Mutating a nanobody against a HIT domain-containing protein

The target, a HIT domain-containing protein from Alphaproteobacteria: MRAELDQRLAADSIHVAWLEPDIEVRLMDDQRFVWVLLIPLGADYVEPHDLPDITFRKLFDHARSLSAKLKQQTAADKINMAVLGNHVSQLHLHLIMRHAKDVAWPEPVWGKGQPIKMGDEDIIAARKLVQTALN

The starting binder, a nanobody (VHH) of 119 residues: QVQLVESGGGLVQAGGSLRLSCAASGSISSIILMGWYRQAPGKQRELVATIATDGDTNYADSVKGRFTISRDNAKNTVYLQMNSLKPEDTAVYYCRHLALGRYQFVAYWGQGTQVTVSS

The predicted pose of the binder on its target:
Amino acid sequence: MRAELDQRLAADSIHVAWLEPDIEVRLMDDQRFVWVLLIPLGADYVEPHDLPDITFRKLFDHARSLSAKLKQQTAADKINMAVLGNHVSQLHLHLIMRHAKDVAWPEPVWGKGQPIKMGDEDIIAARKLVQTALN
Amino acid sequence: QVQLVESGGGLVQAGGSLRLSCAASGSISSIILMGWYRQAPGKQRELVATIATDGDTNYADSVKGRFTISRDNAKNTVYLQMNSLKPEDTAVYYCRHLALGRYQFVAYWGQGTQVTVSS
Repeated sequence: MRAELDQRLAADSIHVAWLEPDIEVRLMDDQRFVWVLLIPLGADYVEPHDLPDITFRKLFDHARSLSAKLKQQTAADKINMAVLGNHVSQLHLHLIMRHAKDVAWPEPVWGKGQPIKMGDEDIIAARKLVQTALN
Repeated sequence: QVQLVESGGGLVQAGGSLRLSCAASGSISSIILMGWYRQAPGKQRELVATIATDGDTNYADSVKGRFTISRDNAKNTVYLQMNSLKPEDTAVYYCRHLALGRYQFVAYWGQGTQVTVSS
């Protein structure tokens, strides 16, 4: 049985896919960046060290594969990969495609401007893009 | 950059048909969603139909069964076949495509084409 997704993560992102073991992929609803989350929901995890060994390995295997595919699709200059948690303590791994011309460069994306939400059809199309990168 | 040019608008009697075309040029390989919006005088712009690169379509409830979106990849052109037209379909129709940029999602718009349905 999967843990409940934090409401703030649910509000700021959309579901993309489930990966083994019980890892949710979500896309941030912000057209300024190609920004995905990997969220292990096999239990109520807070820190990476709370993860079972297999889950920890799979989380980072998935992150490596997905970030490589997304970088190839976007032609981004860099990937930012991070775990923070100062606002939402539920463990969630960020994967963010970065470019020298993005609105936050060279700074991290947090604290820079406001998200620009996509409409329903746009975010569905963006979700399909991320789904393709998981194959 | 992506450039979109609409054609096919005009005046038609209620119950009639029109076919709109939207030709895309530029960085067309980056397009992930294609579609049509419309705006009647004094109203907000609204979605009419979309078609994704995998062929999935979506339609506004007000046009389902009457309008069909399609594409011709060889011509980089998206079509909107509008049948059983009603006076309430009168609007400026805009081609709009969503593209994947190098780090962000970008919407491109055509200039619009007038469709007028007389009663």

The site includes a target helix carrying acidic Glu121 and Asp122, basic Lys128 and several nonpolar residues. Beside it lie the target's Gln31 to Val34, Gln73 to Ala76, and a loop around His99. The binder's CDR1 and CDR2 loops face the helix, while CDR3 reaches across the rest of the site. Numbering is sequential along each chain and follows no antibody scheme.

All structures and binding outcomes here are computed predictions, not measurements. Each candidate is made from and compared with the baseline, the best design so far.

Could Asn58Arg, in CDR2, give the binder a tighter hold on the target?

Result: Yes, a tighter hold is predicted. The binder's Asn58 hydrogen-bonds to target Glu121 and rests against it, whereas arginine forms a salt bridge with it. Meeting this acid with a full positive charge probably explains the gain. Asn58Arg joins the baseline.

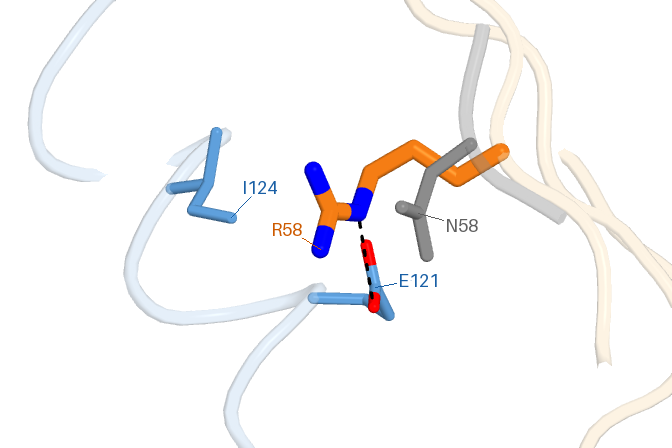
Asn58Arg near target Glu121 and Ile124, with the old side chain in gray, the new one in orange and target residues in blue. Dashes in these pictures mark polar contacts in a single prediction; the discussion ignores those that don't recur across predictions.

True or false: relative to the baseline, Arg102Ser in CDR3 would favor binding.

Result: True, according to the prediction. Arginine lies against target His99 and hydrogen-bonds to it and to the backbone of target Ala75. Serine instead sits against Ala75, and its own backbone hydrogen-bonds to that of target Ala75 and Ala76. The smaller residue may let the main chains draw together. Arg102Ser is carried forward with Asn58Arg.

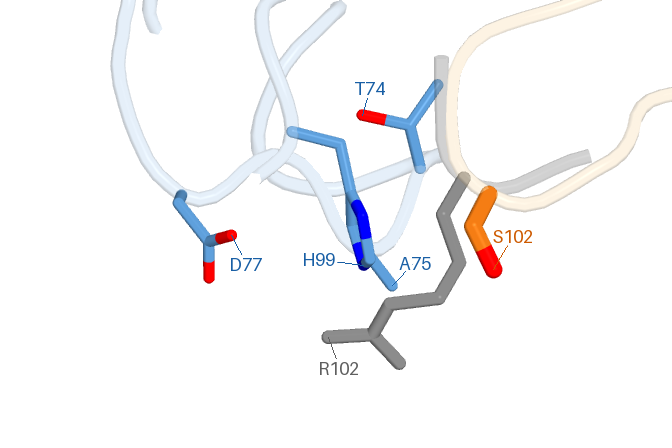
Arg102Ser with target Thr74, Ala75, Asp77 and His99.

Is Tyr103Arg, in CDR3, a gain or a loss for binding?

Result: A large predicted loss. Tyrosine lies along target His99, Lys101 and Asp102, hydrogen-bonds to the Lys101 backbone and pairs its main chain with target Val34. Arginine only grazes target Gln31, Arg32, Lys101 and Val103. Neighboring binder residues find new contacts, but Ser102 loses those with target Ala75. A flexible, charged chain seems a poor substitute for the broad ring.

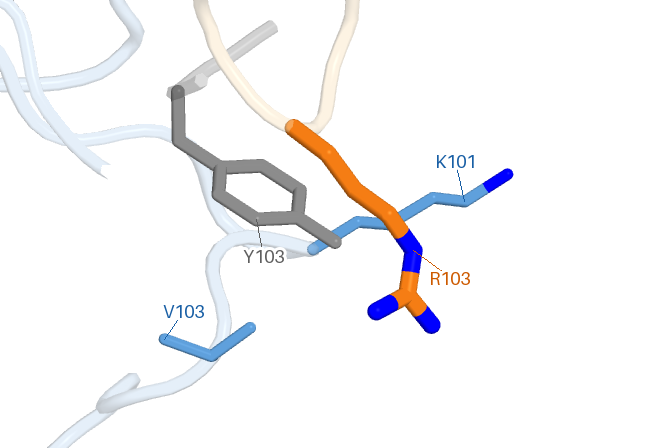
Tyr103Arg with target Lys101 and Val103, the old binder laid onto the new pose.

Is Val106Glu, in CDR3, a help, a hindrance or neither for binding?

Result: A hindrance, as modelled. Neither valine nor glutamate touches the target consistently, so the contacts do not explain the loss. The baseline keeps valine.

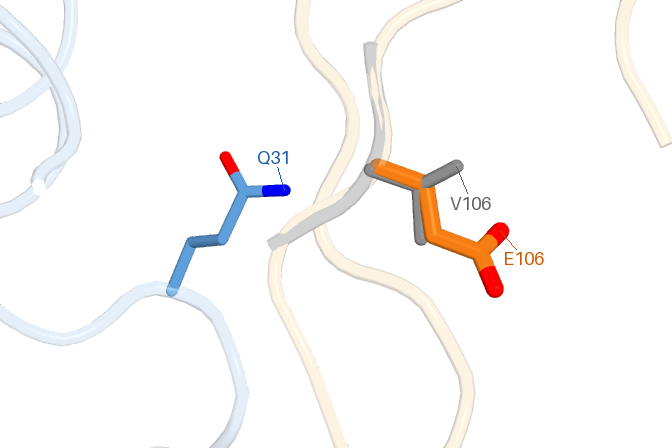
Val106Glu with target Gln31.

Weaker or stronger: the binder with Leu98Ile in CDR3?

Result: Predicted to be much weaker. Leucine rests against target Asp122, but the isoleucine candidate cannot be placed reliably on the target, leaving no new contacts to compare. Isoleucine branches closer to the backbone, which might disturb the shape of CDR3.

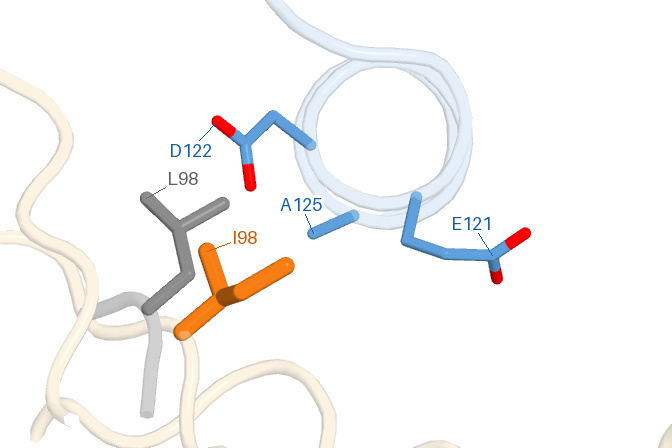
Leu98Ile with target Glu121, Asp122 and Ala125.

Would Leu98Gln leave the binder binding any differently from the baseline?

Result: Yes, it is expected to bind far more weakly. Glutamine still touches target Asp122, and contacts appear elsewhere with target Ile124 and Leu27, but the binder's Ser102 loses its backbone bonds to target Ala75 and Ala76. A polar side chain at position 98 may support the loop less well than leucine does.

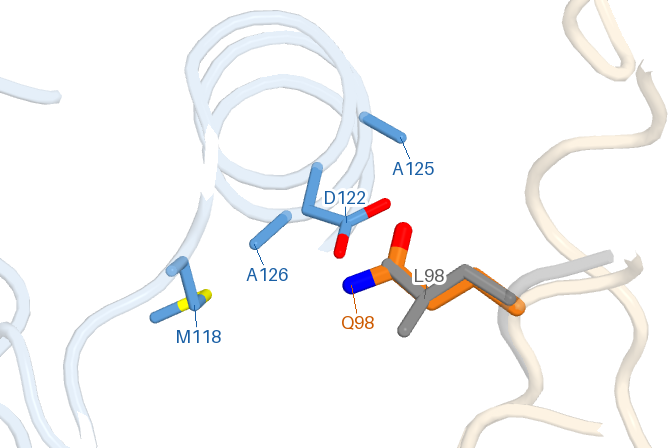
Leu98Gln with target Met118, Asp122, Ala125 and Ala126.

Could Gly101Leu, in CDR3, tighten the binder's hold?

Result: No, the predicted hold is far looser. Glycine just brushes target Thr74, and leucine finds no lasting contact. Meanwhile the binder's Leu100 parts from target Gln73, and its Ser102 from target Ala75. Glycine allows backbone angles that other residues resist, and the loop may need that freedom here.

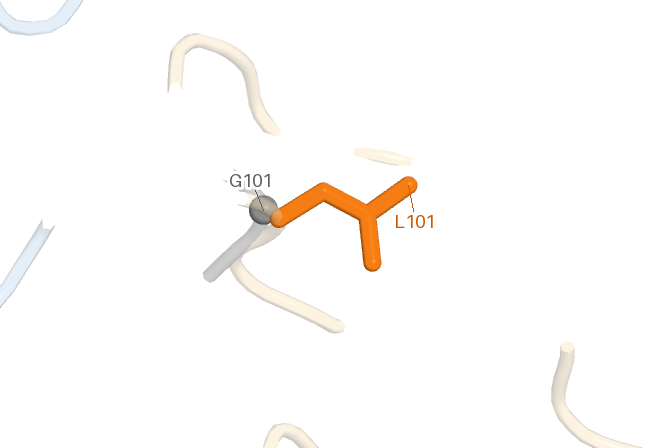
Gly101Leu, with no target residue close enough to be drawn.

True or false: Phe105Leu, in CDR3, would favor binding.

Result: False; it is predicted to disfavor binding greatly. Phenylalanine nestles among target Gln31, Val34, Met118, Ala126 and Leu129, a mostly nonpolar pocket. Leucine keeps the main-chain pairing with Gln31 but leans only on Met118, and the binder's Ser102 loses its backbone bonds to the target. Leucine is hydrophobic too, but apparently fills the pocket poorly.

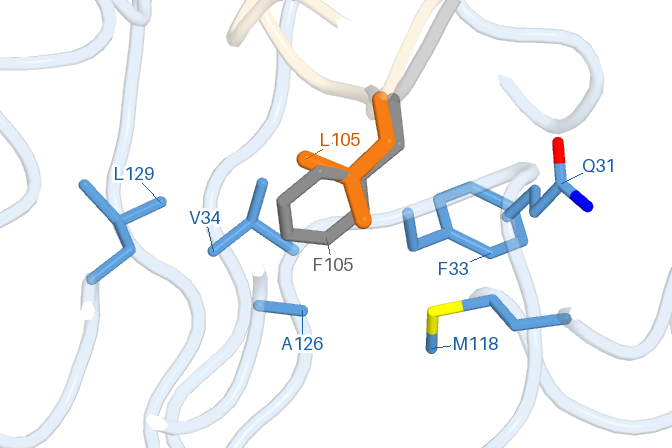
Phe105Leu with target Gln31, Val34, Met118, Ala126 and Leu129.

Does Ser102Thr count as a gain or a loss for binding?

Result: A loss, by the prediction. Threonine keeps serine's packing and backbone bond with target Ala75 but lacks the bond to target Ala76. Its extra methyl group, close to the main chain, may hinder that pairing.

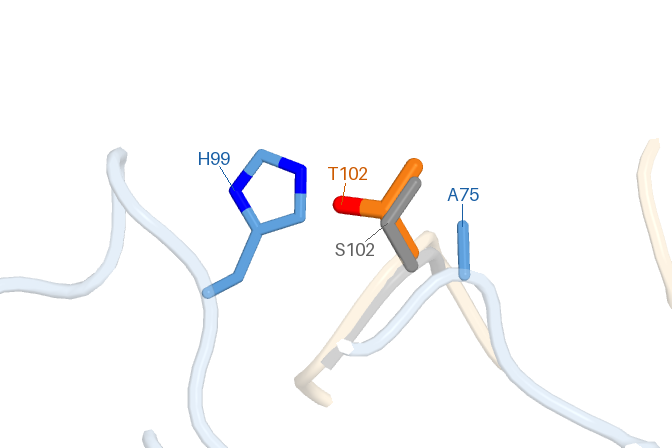
Ser102Thr with target Ala75 and His99.

What is the verdict on Tyr103Leu: a help, a hindrance or neither?

Result: A severe hindrance to predicted binding. Leucine touches only target Lys101, giving up tyrosine's packing with target His99 and Asp102 and its hydrogen bonds to target Val34 and Lys101. The binder's Leu100 and Ser102 also lose contacts, though Ser102 gains a bond to target His99. Since both a charged and an aliphatic replacement fare badly, tyrosine's ring, its hydroxyl or both probably matter.

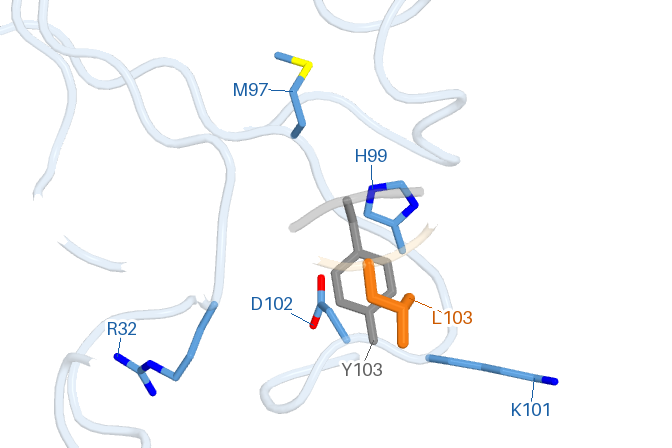
Tyr103Leu with target Arg32, Met97, His99, Lys101 and Asp102.

Weaker or stronger: the binder with Phe105Met?

Result: Far weaker, as computed. Methionine retains the main-chain pairing with target Gln31 and touches Gln31 and Met118, but misses target Val34, Ala126 and Leu129. A slim, flexible chain seems unable to span the pocket as a flat ring does.

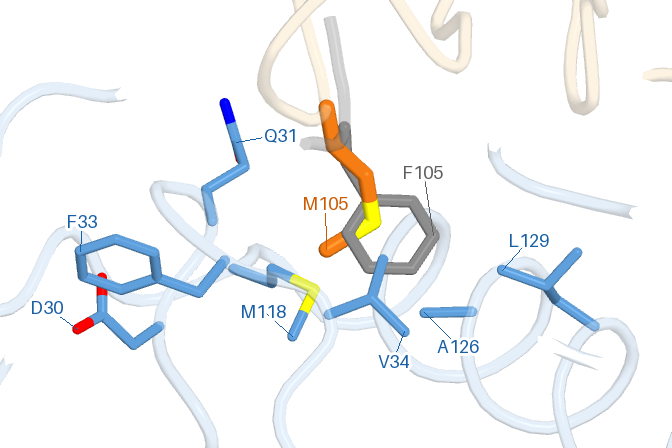
Phe105Met with target Gln31, Val34, Met118, Ala126 and Leu129.

Would Phe105Tyr change how well the binder binds?

Result: Yes, it is predicted to bind much more weakly. Tyrosine preserves most of phenylalanine's contacts, losing target Leu129 and some of the hydrogen bonding to target Gln31. That modest change hardly accounts for so large a drop. One plausible cause is the cost of fitting a polar hydroxyl into a snug, nonpolar space.

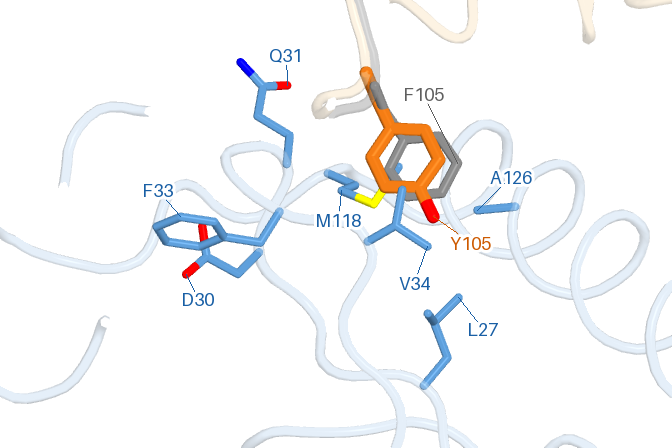
Phe105Tyr with target Leu27, Gln31, Val34, Met118 and Ala126.

Could Leu100His, in CDR3, give the binder a firmer hold?

Result: No, the modelled hold is looser. Leucine lies against target Gln73, Thr74 and Leu129, and histidine keeps only Leu129. The binder's Ser102 also shifts its hydrogen bonding from target Ala75 and Ala76 to Thr74. The more polar ring probably fits this patch less well than leucine.

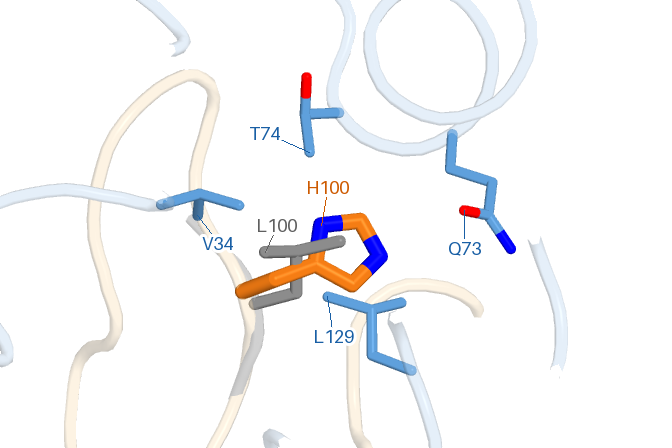
Leu100His with target Val34, Gln73, Thr74 and Leu129.

True or false: compared with the baseline, Gly101Arg would favor binding.

Result: False; predicted binding falls sharply. Glycine's light touch on target Thr74 gives way to no stable contact, and the binder's Thr50, Leu100 and Ser102 lose contacts with target Glu121, Gln73 and Ala75, respectively. Arginine and leucine differ greatly in chemistry yet fare alike, which suggests that the trouble is losing glycine.

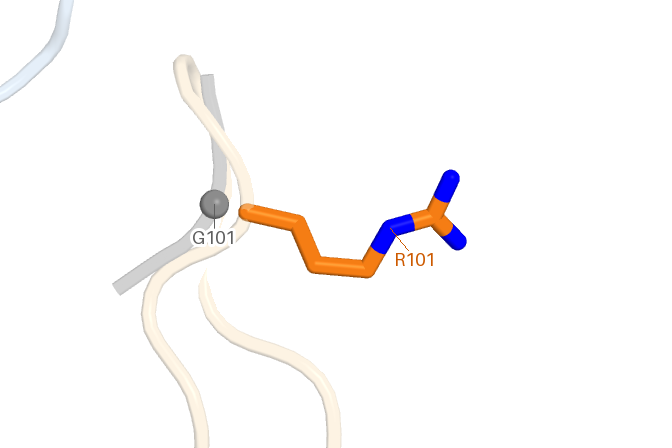
Gly101Arg, with no target residue near enough to be shown.

Would you call Leu98Phe a gain or a loss for binding?

Result: Seemingly neither; the prediction is about the same. Phenylalanine keeps the contact with target Asp122 and adds target Gln31 and Met118. However, the binder's Ser102 loses its bond to target Ala76, and its Phe105 loses a bond to target Gln31, so gains and losses may cancel. Unlike isoleucine and glutamine, phenylalanine is both nonpolar and unbranched next to the backbone, which may be why it is tolerated. The baseline keeps leucine.

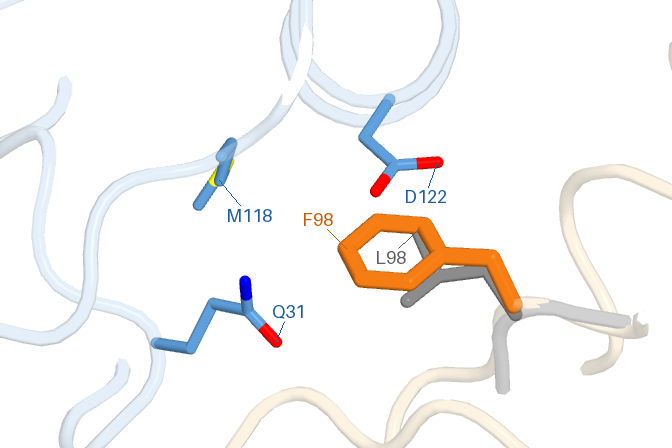
Leu98Phe with target Gln31, Met118 and Asp122.

Does Ser102His help binding, hinder it or do neither?

Result: Neither, really, as modelled. Histidine gives up serine's main-chain pairing with target Ala75 and Ala76, but hydrogen-bonds to the backbone of target Thr74 and rests on target His99. These contacts seem to compensate, so a small residue is not the only workable choice here. Serine stays.

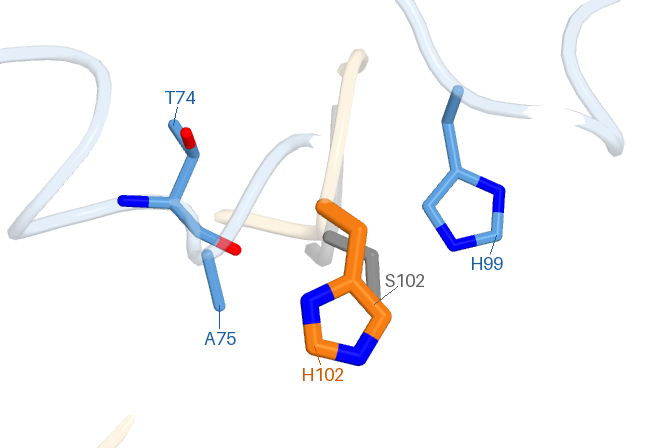
Ser102His with target Thr74, Ala75 and His99.

Weaker or stronger: the binder with Ala52Phe in CDR2?

Result: Stronger, by the prediction. Alanine scarcely reaches target Lys128, while phenylalanine lies across Ile124, Ala125 and Lys128 on the target helix. The binder's Thr50 gains a hydrogen bond to target Glu121, and its Leu33 and Arg58 pick up target Asp122 and Ile124, though its Phe105 loses a bond to target Gln31. The ring probably helps by covering nonpolar surface that alanine leaves open. Ala52Phe joins the baseline.

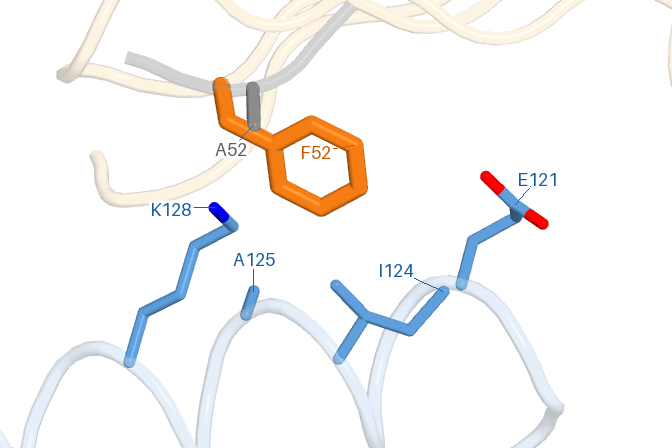
Ala52Phe with target Glu121, Ile124, Ala125 and Lys128.

Would Ser102Gly leave the binder binding any differently from this baseline?

Result: Yes, it is expected to bind more weakly. Serine here pairs its backbone with target Ala75 and Ala76 and sits against target Ala75 and His99, whereas glycine merely skims target Thr74. Glycine has the same backbone bonding groups, so the lost pairing suggests that serine's side chain helps hold the main chain in place. The baseline keeps serine.

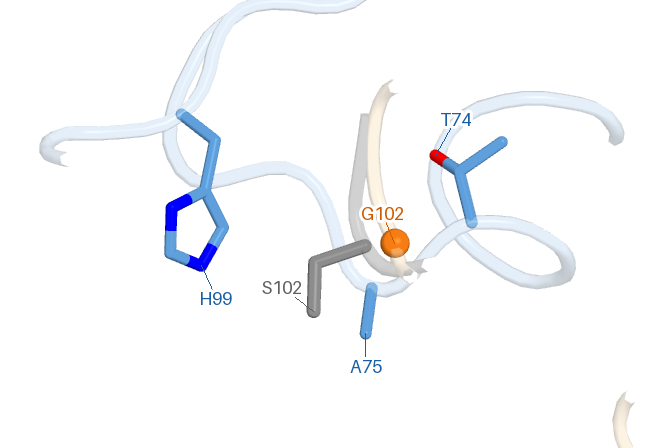
Ser102Gly with target Thr74, Ala75 and His99.

The best design overall is Ala52Phe/Asn58Arg/Arg102Ser. It is predicted to bind far better than the starting nanobody, and its interface is modelled with confidence.

Its sequence: QVQLVESGGGLVQAGGSLRLSCAASGSISSIILMGWYRQAPGKQRELVATIFTDGDTRYADSVKGRFTISRDNAKNTVYLQMNSLKPEDTAVYYCRHLALGSYQFVAYWGQGTQVTVSS

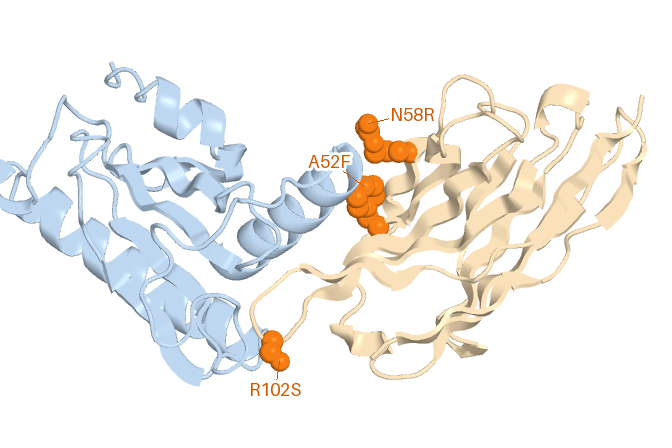
The whole final complex, with the target in pale blue, the binder in pale orange and the side chains of Ala52Phe/Asn58Arg/Arg102Ser as orange spheres.

Along the target helix, the predictions favor complementary charges around a well-covered nonpolar patch. The binder's Arg58 pairs with target Glu121, and its Phe52 covers target Ile124, Ala125 and Lys128. Salt bridges also join the binder's Arg96 to target Asp122 and its Asp54 and Asp56 to target Lys128, although no candidate tests them.

In the binder's CDR3, they favor Phe105 in the nonpolar pocket, Tyr103 against the target's His99 loop, Leu100 beside target Gln73 and Leu129, and glycine at 101. Position 98 accepts leucine or phenylalanine. Position 102 does well with serine, which pairs its backbone with target Ala75 and Ala76, and about equally with histidine, but less well with arginine, threonine or glycine.

The binder mutations most disfavored by the predictions are the tested replacements of Tyr103 and Phe105, bulky residues at 101, and isoleucine or glutamine at 98. Histidine at 100 and glutamate at 106 cost less but are also best avoided. Even swaps that look conservative, such as Leu98Ile and Phe105Tyr, carry a large predicted cost against this target.